The starting design was an 82-residue minibinder that lay against an endonuclease domain-containing protein from Bacillota, using its N-terminal loop, its first helix, and the turn into its second helix.

Target sequence: MKHTQTERHKELMNNARELRKNMTKQERKLWYNFLRGYWIRWRRQKVIGEYIVDFYCVQLKLAIELDGSQHYEDAARVYDQKRTEFLAKMGIQVLRYTNLEVNQQFDVVCTDIDNKVKAMVEKMNRYHMKITARKKKELEG

Starting binder sequence: MLLLFIDNLPDPGTPKEVKRRIKGIKEHYKRIRKMIKKDLKEKYGFSDEEVKKFLKKMDEEFKEAMSKYIKKALEELEKKEQ

Folding the sequences together gives this model.
Amino acid sequence: MKHTQTERHKELMNNARELRKNMTKQERKLWYNFLRGYWIRWRRQKVIGEYIVDFYCVQLKLAIELDGSQHYEDAARVYDQKRTEFLAKMGIQVLRYTNLEVNQQFDVVCTDIDNKVKAMVEKMNRYHMKITARKKKELEG
Amino acid sequence: MLLLFIDNLPDPGTPKEVKRRIKGIKEHYKRIRKMIKKDLKEKYGFSDEEVKKFLKKMDEEFKEAMSKYIKKALEELEKKEQ
């Protein structure tokens, strides 16, 4: 029997709910100590297409992935490549950190995330300002 | 059409997280405001008066967005206390 798109989406959403209940120690550390209180909204275990990303900022299309030893042992390289290609096709940038980095270099991880967010926001605002300034000059003539 | 990202802020979490988020939003606005002020004058040739008028509108939009966020955050924190 084939699942409908709606039924598959509900299954993925249920899986995401369970992942949020069973976050790893490193996922909990990053969420509760940095991302939840961050000034731009982050979501946990976000369903995107057929995949679930660890953390996601909708407004920036920016994902964060924490790679543990389980990811390397369980994931086929073909699956990881297809996932990476899908996210790239959707315009989603991915920041990847190891669990070791989160455990031992937490402040560096947080600073790197913050710097990436700042750079992306600045680029978006410069683009909008360029459009606004061109329209003003056109009206003045 | 400045992207402030305030309209889609998360549920507040704890009071400490709300304070941290408000601080972060203000720091973000300060940084972007400085960038825009510089670019308007140096890249786009706005007069000092034109820059002042542009920034005044930005400040008003920011103040309104922050007021809405703070009101919502306080309401959500009170719900969690009950």

All structures and outcomes here were computed, and none was checked by experiment.

The binder's Leu3 and Phe5 covered a largely nonpolar patch around target Met124. Its first helix ran from target Arg36 past Trp39 and Val121 to Arg126 and Met129, and the following loop reached target Lys136.

The first candidate changed binder Glu17 to Met and Leu40 to Asn. Glu17 had formed a salt bridge with target Arg36, and Leu40 had rested on target Met129. For predicted binding, the pair was very harmful. Met17 touched Arg36 without the charge pairing, while Asn40 hydrogen-bonded to the target backbone at Met129 and Ile131. Either the lost salt bridge or the lost nonpolar packing could have been responsible.

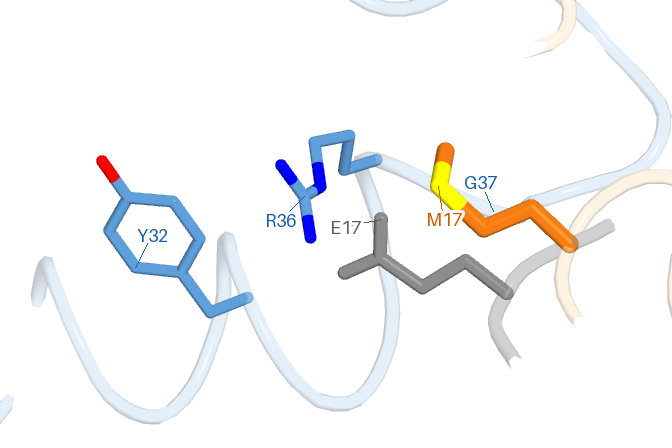
Glu17 to Met near target Tyr32, Arg36 and Gly37, with the old side chain gray, the new one orange and target residues blue. In every panel, a dashed line is a polar contact in that particular model; some don't hold up in repeat predictions, and the text doesn't count them.

Next, binder Asp39, which paired with target Arg126 and touched Met129, was mutated to Tyr. The prediction was worse than for the starting design. Tyr39 lay against Arg126, but a neutral ring probably could not replace the salt bridge.

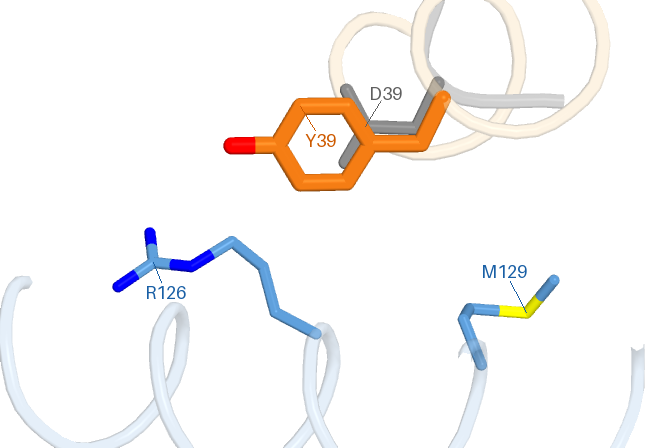
Asp39 to Tyr beside target Arg126 and Met129.

Phe46 to Trp altered a binder loop residue that rested on target Ala133 and Lys136. With this mutation, modelled binding appeared enhanced, and the candidate became the best design so far. Trp46 met target Thr132 and Lys136, and its broader ring may have covered the lysine's hydrocarbon stem more fully.

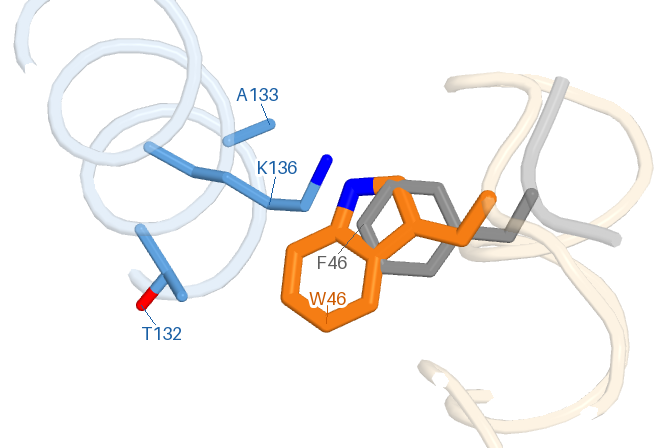
Phe46 to Trp with target Thr132, Ala133 and Lys136.

With Trp46 carried forward, binder Arg31 was mutated to Tyr. This first-helix arginine had touched target Lys118 and formed a salt bridge with Glu122. The candidate was predicted to attach less firmly. Tyr31 hydrogen-bonded to Glu122, probably a poor exchange for a charge pair, and binder Pro10 and Arg20 lost their contacts with target Arg41 and Phe34, respectively.

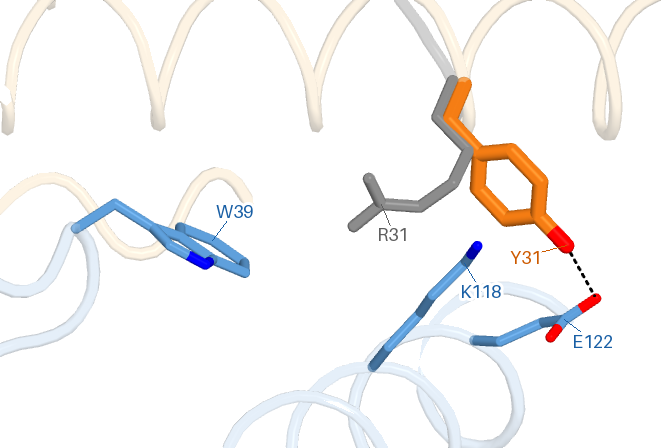
Arg31 to Tyr among target Trp39, Lys118 and Glu122.

Pro10 to Glu replaced the proline in the binder's N-terminal loop that leaned on target Arg41. This candidate was computed to bind about as strongly as the best design so far and was not kept. Glu10 only grazed Arg41, so the opposite charges yielded no salt bridge.

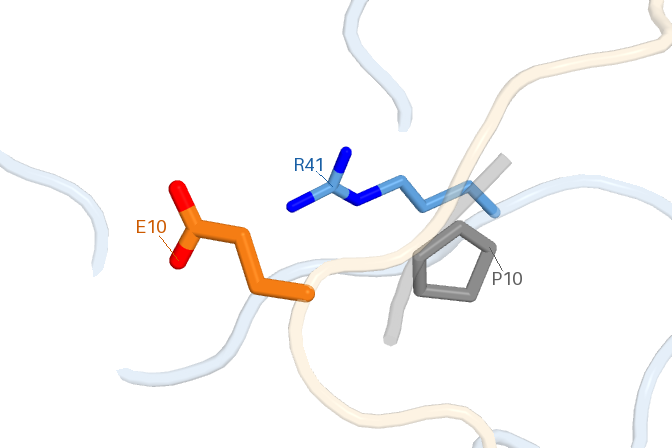
Pro10 to Glu near target Arg41, with the old binder laid onto the new pose.

Ile36 to Val shortened a first-helix side chain that sat against target Met129. Predicted affinity hardly moved, and Ile36 stayed. Valine still reached Met129, suggesting that the extra carbon was dispensable.

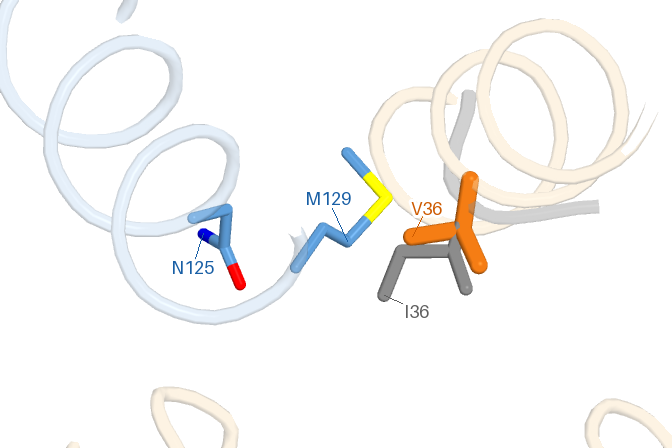
Ile36 to Val beside target Asn125 and Met129.

Another candidate combined Glu17 to Asp with Arg20 to Phe, early in the binder's first helix. Glu17 had paired with target Arg36, while Arg20 had touched target Phe34 and hydrogen-bonded to its backbone. Together the mutations made little difference to predicted binding and were not retained. Asp17 preserved the salt bridge, and Phe20 settled against target Phe34 and Gly37, perhaps offsetting the lost hydrogen bond.

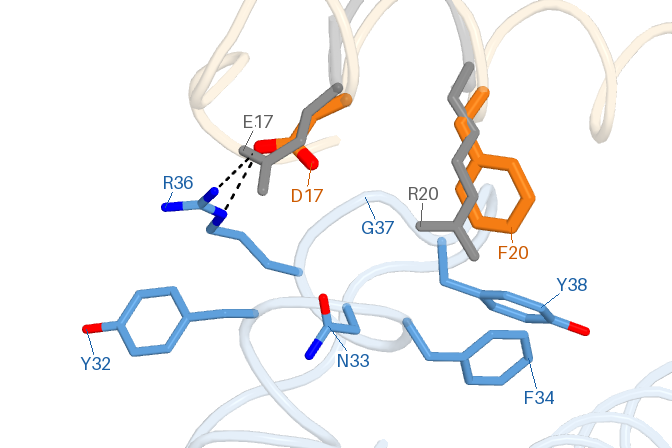
Glu17 to Asp and Arg20 to Phe around target Phe34, Arg36 and Gly37.

Binder Leu4 to Met was then paired with Arg20 to Tyr. The backbone of Leu4 had hydrogen-bonded to target Gln59, and Arg20 had engaged target Phe34. Against the best design so far, the prediction was worse. Met4 had no lasting contact, and Tyr20 reached only target Gly37. Unlike phenylalanine, tyrosine left Phe34 uncovered, although either mutation could have caused the decline.

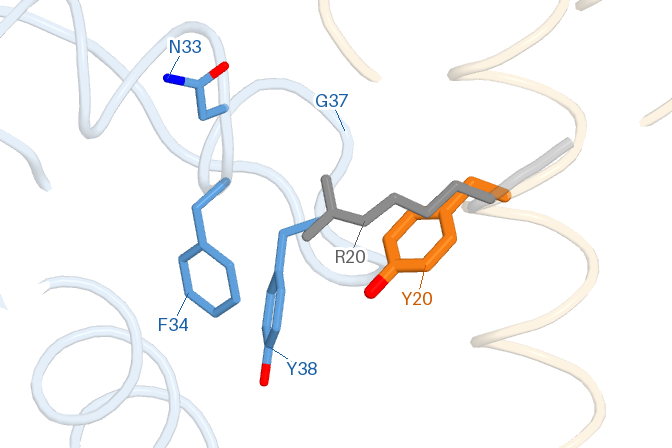
Arg20 to Tyr near target Asn33, Phe34, Gly37 and Tyr38.

Pro10 to Ser put a small polar residue where the binder's proline met target Arg41. Modelled binding appeared essentially unaffected, so proline remained. Ser10 hydrogen-bonded to Arg41 while binder Arg20 let go of target Phe34, and the two changes may have cancelled.

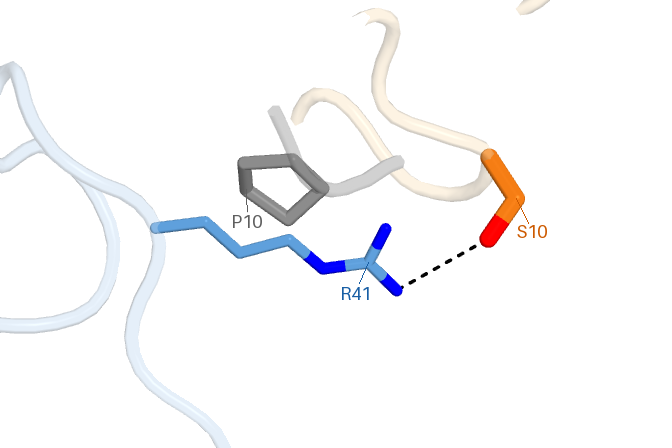
Pro10 to Ser beside target Arg41, with the old binder overlaid on the new pose.

Trp46 to Gln replaced the binder ring lying on target Thr132 and Lys136. This candidate was predicted to attach far less firmly. Gln46 found no stable partner, binder Glu50 lost its salt bridge to target Lys136, and binder Tyr44 left target Lys130. A large aromatic at position 46 therefore seemed to steady this whole end of the interface.

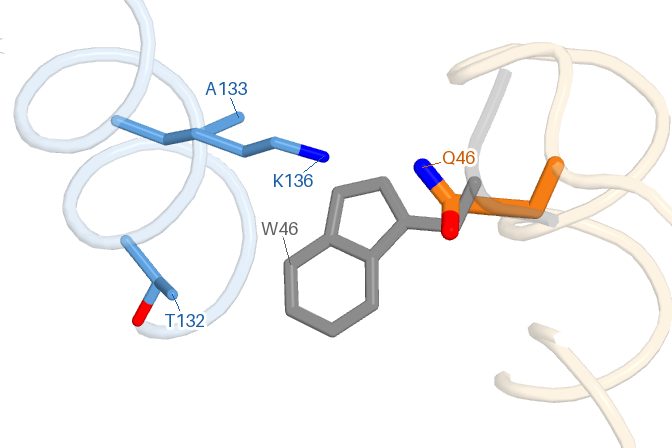
Trp46 to Gln with target Thr132, Ala133 and Lys136.

Pro10 to Lys introduced a positive charge at the binder position that touched target Arg41. Computed binding was about as strong as before, and the mutation was not kept. Lys10 made no lasting contact, but binder Leu9 took up packing against Arg41, suggesting an adaptable loop.

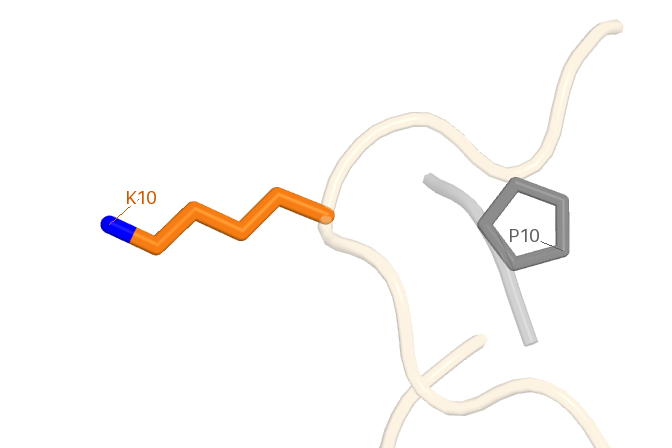
Pro10 to Lys, with the old binder laid onto the new pose and no target residue close enough to draw.

The next candidate joined binder Leu2 to Val with Pro10 to Glu. Leu2 had only brushed target Val121 and Asn125, while Pro10 had rested on target Arg41. The pair raised predicted affinity, and both mutations entered the best design so far. Val2 skimmed target Asn125 and His128, and Glu10 had no stable partner, so their own contacts did not explain the gain. However, binder Asp7 gained a salt bridge to target Arg41, and binder Leu3 packed against Asn125, suggesting that the loop had reseated. Since Pro10 to Glu alone had been neutral, the benefit probably required Val2, alone or in combination.

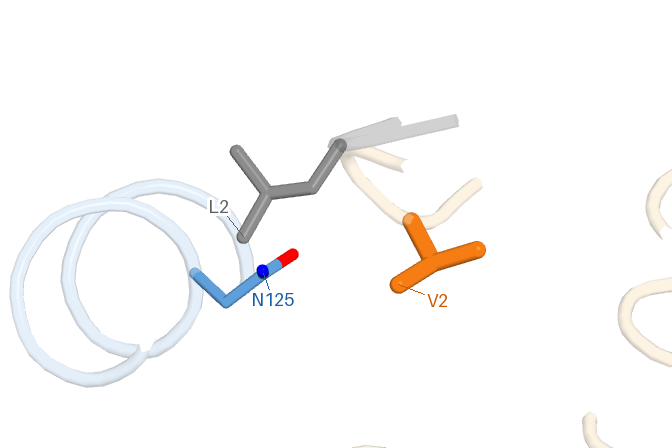
Leu2 to Val near target Asn125, with the old binder superimposed on the new pose.

Ile25 to Asn and Ile32 to Phe changed the middle of the binder's first helix. Ile25 had lain on target Trp39, and Ile32 against target Val121, Glu122 and Asn125. The combination was severely harmful to predicted binding. The binder adopted a different pose, with Asn25 hydrogen-bonding to target Arg41 and Phe32 on Trp39. Added polarity at one site, added bulk at the other, or both may have spoiled the original fit.

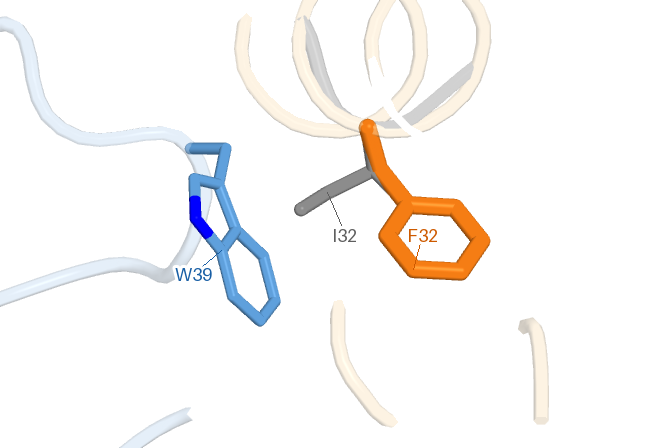
Ile32 to Phe near target Trp39, with the old binder laid onto the new pose.

Binder Leu3 to Thr came with Met35 to Leu. Leu3 had nestled among target Met124, Asn125 and His128, and Met35 against target Glu122 and Arg126. The prediction fell below that of the best design so far. Leu35 kept both partners, but Thr3 disengaged, and binder Phe5 lost target Leu60, Val121 and Met124. This pointed to the smaller, more polar threonine, though it was not tested alone.

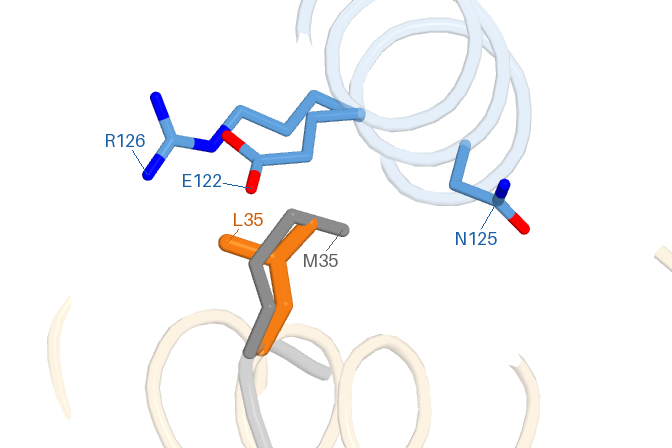
Met35 to Leu beside target Glu122, Asn125 and Arg126.

His28 to Leu altered a first-helix residue that touched target Trp39 and Val121. In its presence, modelled binding appeared diminished. Leu28 kept both contacts and added target Lys118, so local packing did not explain the result. The cost may have arisen in the binder's loop, where Asp7 lost its salt bridge to target Arg41.

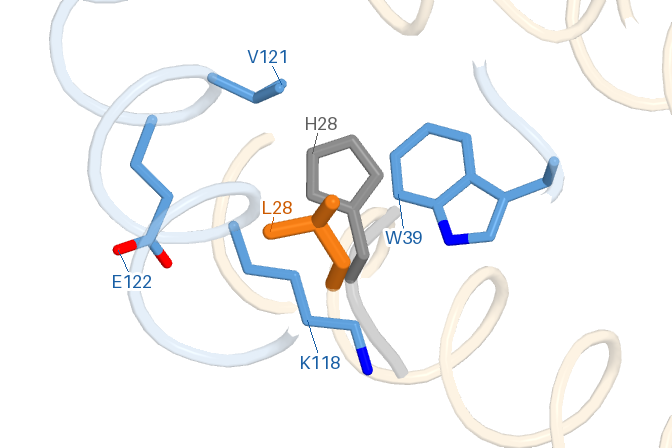
His28 to Leu among target Trp39, Lys118, Val121 and Glu122, with the old binder overlaid on the new pose.

Asp39 to Thr removed the binder carboxylate that paired with target Arg126. The mutation lowered predicted affinity. Thr39 hydrogen-bonded to Arg126 and touched target Met129, while binder Leu3 lost its hold on target Asn125. As with tyrosine, a neutral contact apparently fell short of the salt bridge.

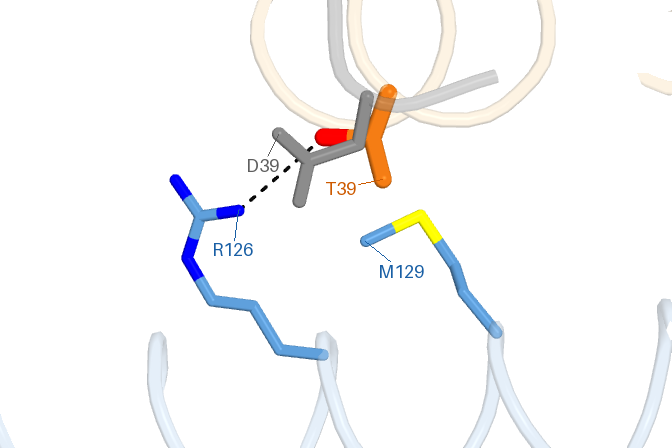
Asp39 to Thr beside target Arg126 and Met129.

The best design overall carried Leu2 to Val, Pro10 to Glu and Phe46 to Trp. It was predicted to bind far better than the starting design, with a confidently modelled interface.

Final binder sequence: MVLLFIDNLEDPGTPKEVKRRIKGIKEHYKRIRKMIKKDLKEKYGWSDEEVKKFLKKMDEEFKEAMSKYIKKALEELEKKEQ

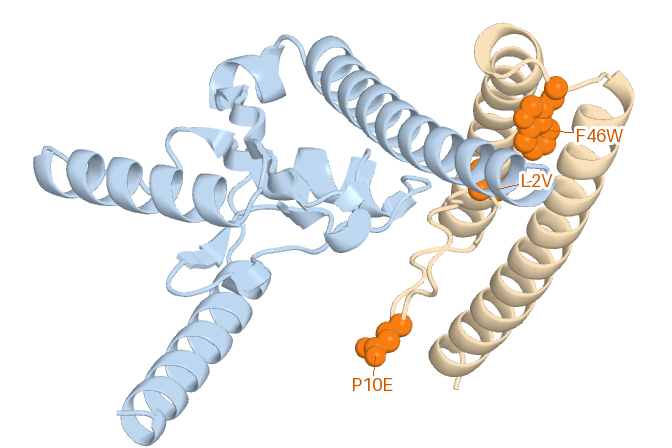
The final complex, with the target pale blue, the binder pale orange and side chains that differ from the start as orange spheres.

The predictions favored a large aromatic at binder position 46 against target Lys136, with Trp ahead of Phe and Gln far behind. They also favored keeping the binder's nonpolar Leu3 and Phe5 near target Met124, Ile25 on target Trp39, Ile32 on target Val121 and Leu40 on target Met129, although that evidence came from contacts and paired mutations. At binder position 28, His was preferred to Leu.

Around this packing, the predictions favored complementary charges: binder Asp39 with target Arg126, binder Arg31 with target Glu122, and probably acids at binder positions 17 and 7 with target Arg36 and Arg41. Binder position 10 tolerated varied side chains, and position 36 accepted Val. The changes to avoid were those that traded a salt bridge for a neutral contact or put a polar side chain in place of a nonpolar anchor.